# Fitting a helical minibinder to the phage XkdN-like protein

The binder covered two kinds of surface on the phage XkdN-like protein from Bacillus: a helical face mixing hydrophobic and charged side chains, and a stretch of strands and loops with exposed backbone groups. The 69-residue starting design laid two helices across them.

Target sequence: MTELQKKQFASLDDLFGVNTDERVRGEVKVQTIDGQYLVLPMKSVDADEEQKIRKTSTTKVPQKKGMPPLEQMNEAKYNALMIAAATDETRTNIDWKSPELQKKVGAPVPNPEFVVPKILSLGGIVKATQYIVELSGLGQDSMEDEIESVKN

Starting binder: SDDAYRYRFIVMLMGRLQQSQQSLRRAEEQAEENEDDEEESEELRAYMENLRQQMEMVIRMIRYLLEQL

Co-folded model of the target and the binder:
């Protein structure tokens, strides 16, 4: 067996070689509400971060005994929180939670769900969210989890 | 390519829309079965209205992505 053939499956040593503190980085060009374009520096969002954002953006209404809860995702909140989590603070001074941005847009609190949609167009938000999902490797796993939830 | 990522994201959003449609049907059935419980009926009506609004947002996102193809 050659070295290549022996590497068909991952080993423990392969896992130890993974830099768990490093993120995949990239950039996405997004449209602002007034029609201009910005290039946002992005970093990947890991599974724990995405799960927390998804949970925070989803409400559940309890159901009768033995029935699954009714769920409702706030899509605008999910997208805004993902954009904030994925903004690479090492390459920009943008802080989606800043009091300065809150004041600029007239938001009631300095939360990304009230700030982001006042600055980026819907198209810009959709493009950014799509990019973050792909950068983070989240699309297929998230879809399967939702499908399994529906079956149960 | 950019188109492949766009299609994948559209499929994901369609799955969310399908799940929302199922939840809406369950809420409608439960509201009919529990007409006598005014507090639960009001909670279900608010849930359904908010869900319809979120479904409209998802539809707008899908439409935007389709126009980029």

All structures and binding effects described here were computed, and none was measured. A script chose the changes, building each variant from the running best, which was initially the starting design. Every change was to the binder.

## The helical face and the strands

The first variant changed leucine 51 to phenylalanine and leucine 65 to histidine, and predicted affinity fell sharply. Binder Leu51 had grazed target Gln72, while Leu65 had rested on target Val126. No reliable bound structure emerged, so the cause was uncertain. A polar histidine may have suited the valine poorly, or phenylalanine may have been too bulky.

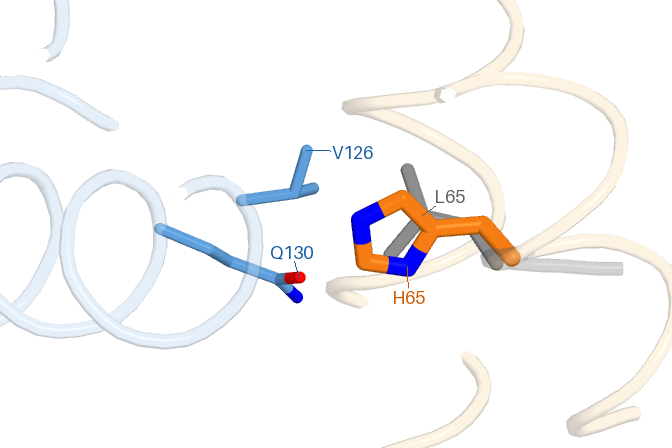
Leucine 65 to histidine near target Val126 and Gln130, with the old side chain gray, the new one orange and target residues blue. Throughout, dashed lines are the polar contacts of just the one model drawn; the text follows the consensus of the predictions, so the two can differ.

Changing phenylalanine 9 to tyrosine, arginine 26 to lysine and asparagine 34 to alanine brought a large predicted loss. Binder Phe9 had lain against target Thr129 and Gln130, Arg26 had hydrogen-bonded to the backbone of target Pro68, and Asn34 had hardly reached the target. This variant could not be placed confidently either. Burying tyrosine's hydroxyl without a partner was one possible cost.

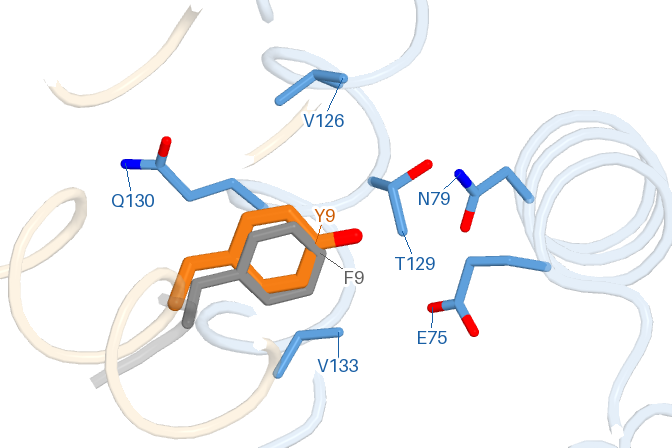
Phenylalanine 9 to tyrosine, with target Val126, Thr129, Gln130 and Val133.

With tyrosine 47 to phenylalanine and valine 58 to leucine, predicted affinity increased, giving a new running best. Binder Phe47 kept the ring's contacts with target Val61, Leu70, Glu71 and Gln72 but gave up the hydrogen bond to the Glu71 backbone. Leu58, like the valine, leaned on target Glu75. The lost bond may have been worth little, since a hydroxyl must shed water to form one, though neither change was tested alone.

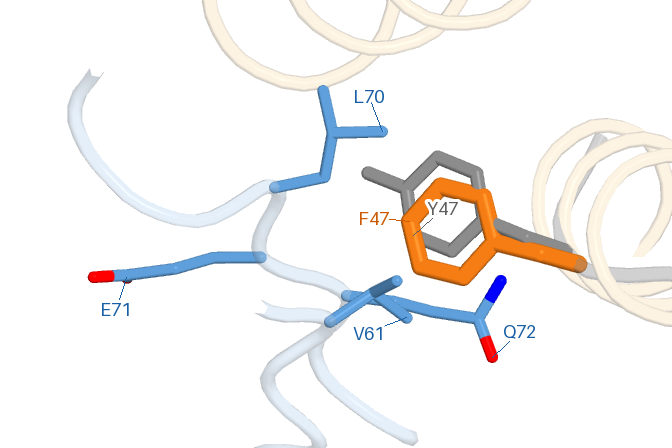
Tyrosine 47 to phenylalanine among target Val61, Leu70, Glu71 and Gln72.

Together, arginine 6 to lysine, tyrosine 7 to isoleucine and glutamine 54 to arginine were predicted to destabilize the complex and were dropped. Binder positions 6 and 7 had made only marginal contact. At position 54, the new arginine hydrogen-bonded to target Gln72 but lost glutamine's bond to the backbone of target Glu75, plausibly a poor exchange.

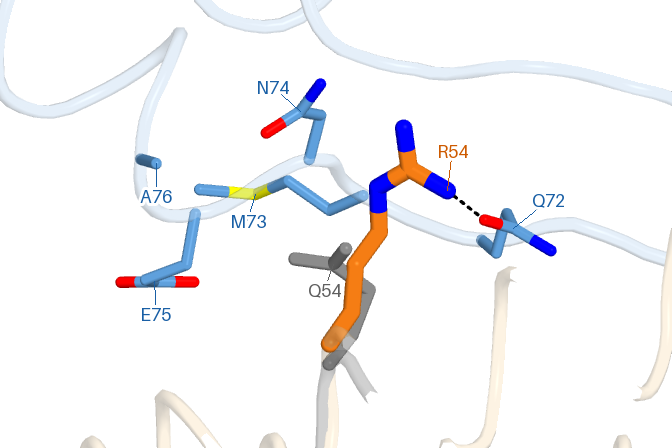
Glutamine 54 to arginine beside target Gln72, Asn74 and Glu75.

## Around target Val133 and Val126

The next variant, tyrosine 5 to lysine with methionine 12 to tryptophan, gave a predicted gain and became the running best. Binder Lys5 stayed against target Glu134, now offering a complementary charge. Trp12 kept methionine's contact with target Val133 and also reached target Tyr78. Nearby, binder Arg8 gained a salt bridge to target Glu134. Either the charge or the broader ring could have helped.

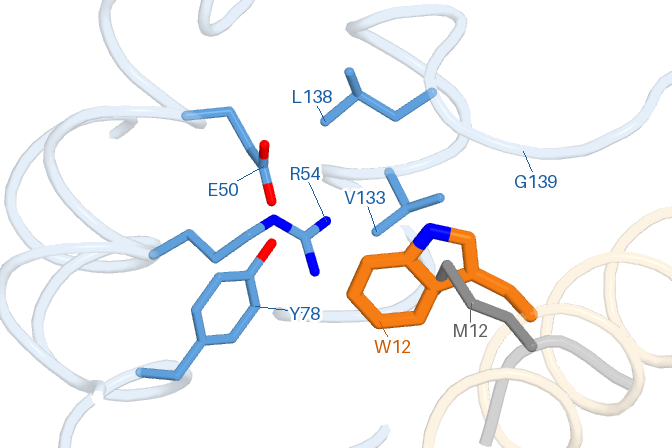
Methionine 12 to tryptophan, with target Tyr78, Val133 and Leu138.

Alanine 4 to glutamate and tyrosine 64 to phenylalanine left predicted affinity about level and were not kept. Binder position 4 had no lasting contact before or after. Phe64 covered target Gly123 and Val126 as tyrosine had, suggesting that the hydroxyl added little.

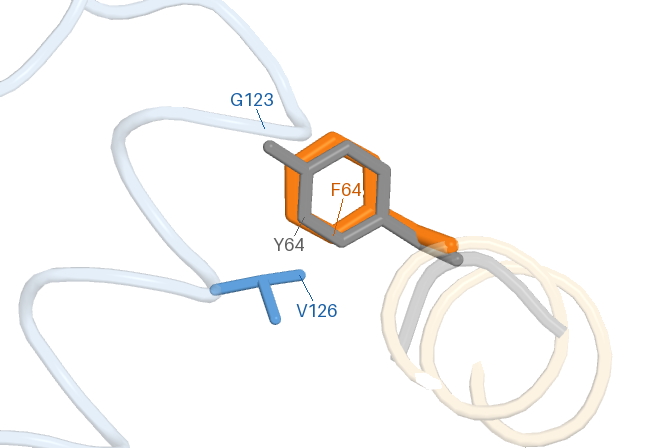
Tyrosine 64 to phenylalanine beside target Gly123 and Val126.

After phenylalanine 9 to aspartate and asparagine 34 to methionine, predicted affinity decreased steeply, and the running best stood. Binder Phe9 had covered target Thr129, Gln130 and Val133, whereas Asn34 had only brushed target Lys64. There was no dependable model of the new complex, but replacing an interface ring with a small, charged group seemed the likelier cause.

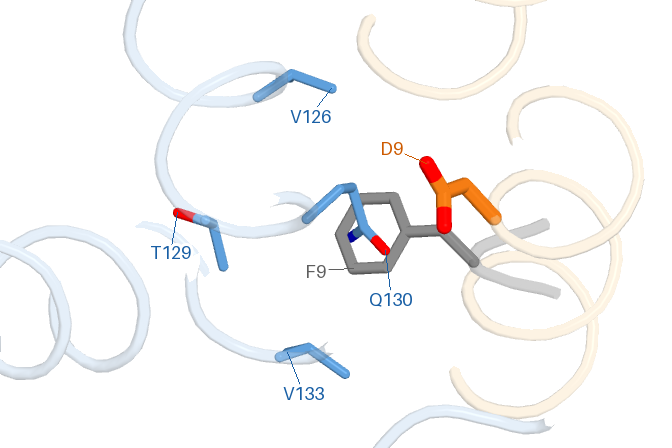
Phenylalanine 9 to aspartate, with target Thr129, Gln130 and Val133.

## The strands and the adjoining loops

A variant combining glutamine 30 to isoleucine, methionine 57 to leucine and tyrosine 64 to phenylalanine was predicted to stabilize the complex, and all three were carried forward. Binder Ile30 traded a hydrogen bond to target Gln63 for packing against that residue and target Leu70. Leu57 retained contact with target Glu75 and added neighboring Ala76. Phe64 again reproduced tyrosine's contacts, so the added packing at the other sites was the more probable explanation.

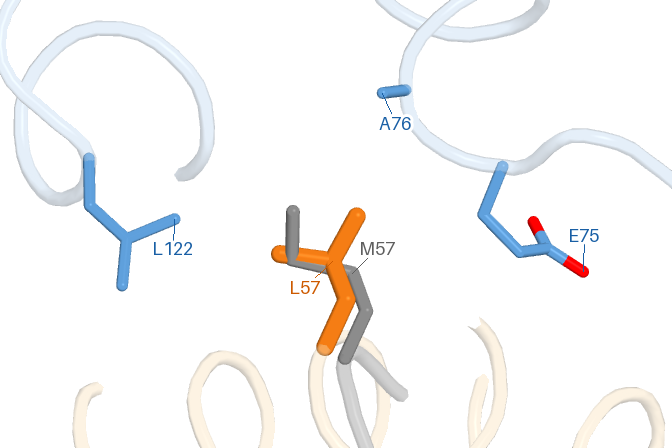
Methionine 57 to leucine near target Glu75, Ala76 and Leu122.

Arginine 26 to methionine with glutamine 54 to asparagine made little difference to predicted affinity and was set aside. Binder Met26 still touched target Leu70 but lost arginine's hydrogen bonds to the backbone of target Pro68 and Pro69. Asn54 preserved the backbone bond to target Glu75 and added bonds to target Gln72 and Met73. These effects may have cancelled, or both may have been small.

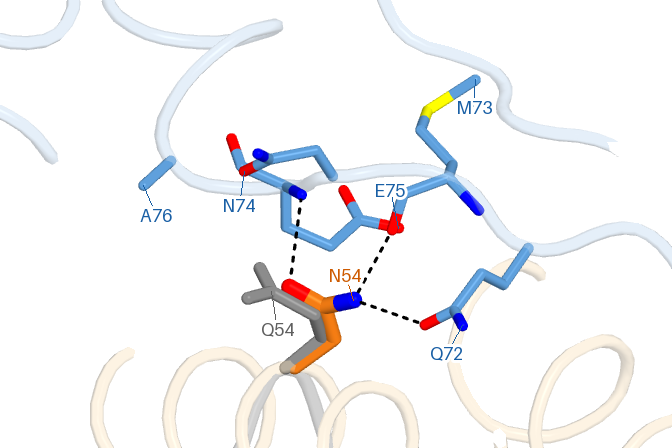
Glutamine 54 to asparagine, with target Gln72, Met73, Asn74 and Glu75.

Leucine 51 to valine, made alone, raised predicted affinity and entered the running best. Both side chains sat against target Gln72, but the surroundings shifted. Binder Phe47 and Asn50 lost their hydrogen bonds to that glutamine, while binder Ser20 gained one and binder Gln54 moved into contact with it. The shorter valine may have let the helices settle more comfortably around it.

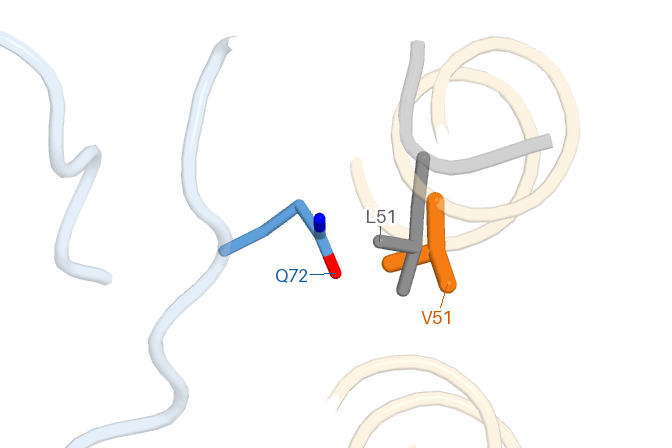
Leucine 51 to valine beside target Gln72.

With serine 23 to asparagine, predicted affinity held steady, so serine stayed. Both residues bonded to the backbone of target Glu71, and asparagine also bonded to target Gln72. The extra bond may only have repaid the cost of removing water from the amide.

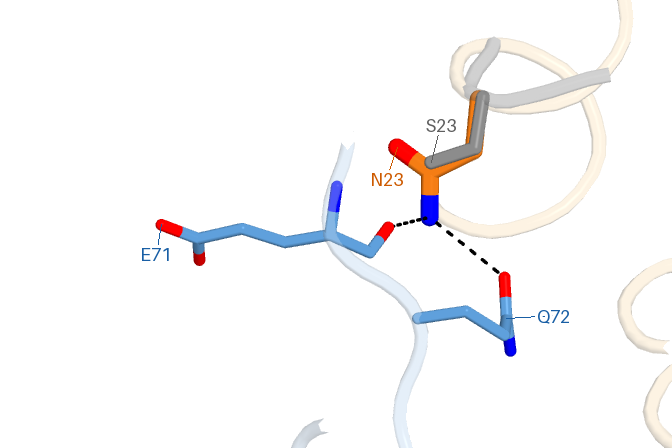
Serine 23 to asparagine near target Glu71 and Gln72.

Methionine 14 to glutamine, arginine 26 to lysine and glutamate 67 to serine produced no clear predicted gain or loss and were not adopted. Binder positions 14 and 67 remained off the interface. Lys26 lost the bonds to target Pro68 and Pro69 and merely skimmed target Leu70, suggesting that arginine's hold on this loop was dispensable.

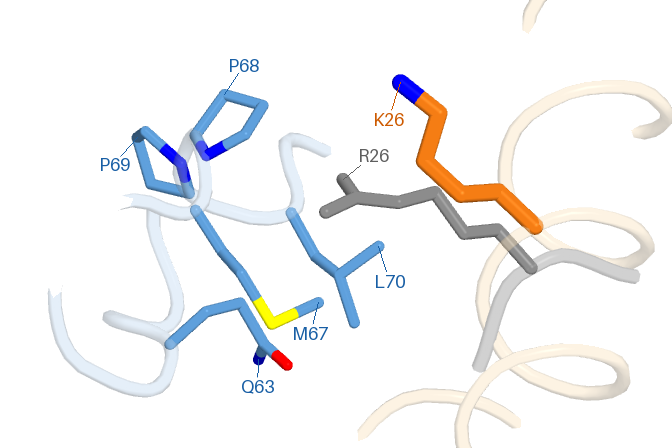
Arginine 26 to lysine, with target Pro68, Pro69 and Leu70.

## The edges of the interface

Changing arginine 6 to threonine and arginine 60 to alanine left predicted affinity essentially unchanged, and the running best stood. Binder position 6 still scarcely met target Gln130. Ala60 surrendered most of arginine's contact with target Leu122, while binder Phe64 picked up target Lys127. The lost contact was apparently minor or offset.

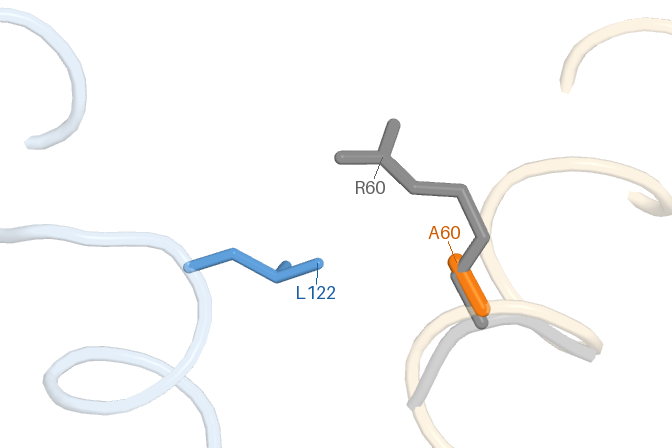
Arginine 60 to alanine beside target Leu122.

Glutamate 40 to tyrosine was predicted to be neutral and was not retained. Binder Glu40 had just grazed target Gln63, whereas the tyrosine hydrogen-bonded to the backbone of target Pro62. Meanwhile, binder Arg26 let go of target Pro68 and Pro69, so one attachment to the loop may simply have replaced another.

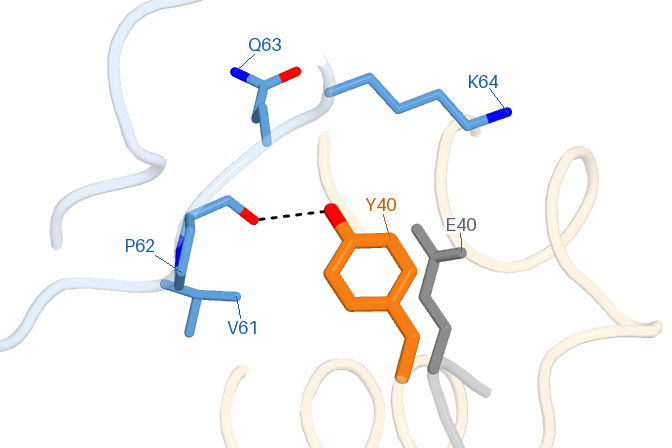
Glutamate 40 to tyrosine, with target Val61, Pro62, Gln63 and Lys64.

## Target Leu70 and the acidic residues

For alanine 27 to valine with glutamine 54 to glutamate, predicted affinity fell, and neither was kept. Both binder positions held their contacts, 27 with target Leu70 and 54 with target Gln72, Asn74 and Glu75, although binder Arg16 lost a hydrogen bond to target Tyr78. The contacts explained little. Repulsion between the new glutamate and target Glu75 was one possibility, and crowding by valine another.

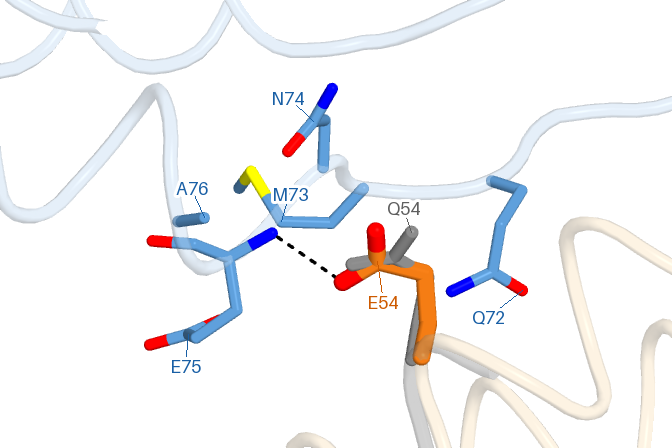
Glutamine 54 to glutamate near target Gln72, Asn74 and Glu75.

Lysine 5 to asparagine, arginine 8 to leucine and alanine 27 to tyrosine were predicted to destabilize the complex greatly and were discarded. Binder Asn5 stayed on target Glu134 and hydrogen-bonded to it, but Leu8 forfeited arginine's salt bridges to target Glu134 and Glu144. Tyr27 remained on target Leu70 and bonded to the backbone of target Glu71, which binder Ser23 no longer did. Removing positive charge from an acidic patch probably hurt, and the bulky tyrosine may have as well.

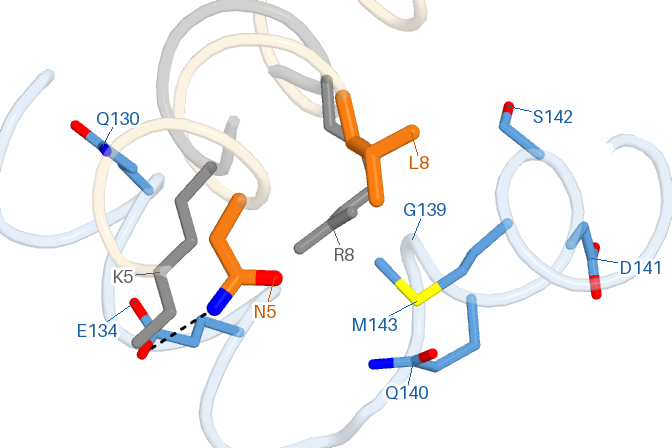
Arginine 8 to leucine and lysine 5 to asparagine, with target Glu134, Gly139, Gln140 and Ser142.

## The whole interface

The best design overall was the one completed by leucine 51 to valine, and it showed a large predicted gain over the start. Besides Val51, it had acquired Lys5, Trp12, Ile30, Phe47, Leu57, Leu58 and Phe64.

Final binder: SDDAKRYRFIVWLMGRLQQSQQSLRRAEEIAEENEDDEEESEELRAFMENVRQQMELLIRMIRFLLEQL

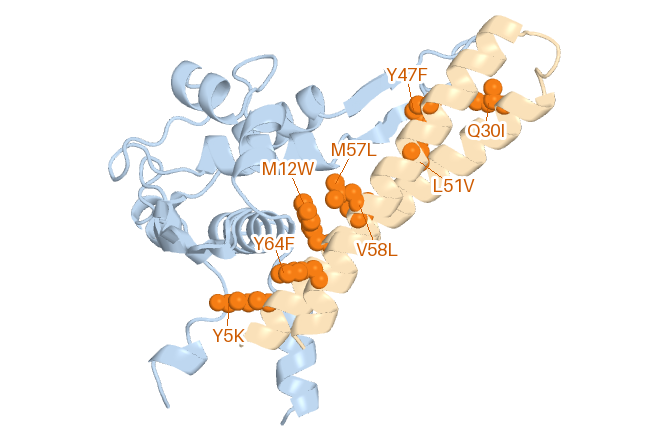
The final complex, with the target pale blue, the binder pale orange and side chains that differ from the start as orange spheres.

The predictions favored a binder with hydrophobic side chains on both target surfaces. On the helical face, binder Phe9 and Trp12 met target Val133, while binder Met61, Phe64 and Leu65 gathered around target Val126. Along the strands, binder Ile30 and Phe47 covered target Leu70, and farther on, binder Leu57 and Leu58 lay against target Glu75. A compact valine at binder position 51 was the only predicted gain traced to a single change.

Among polar residues, the predictions favored positive charge at binder positions 5 and 8, facing the target's glutamates, and a neutral amide at binder position 54, bonded to the backbone of target Glu75. They argued against a hydroxyl or acid at binder position 9, histidine at 65, either charge at 54 and added bulk at 27 or 51, although each of these was tried only alongside other changes. Extra hydrogen bonds from binder positions 23 and 40 brought no predicted benefit.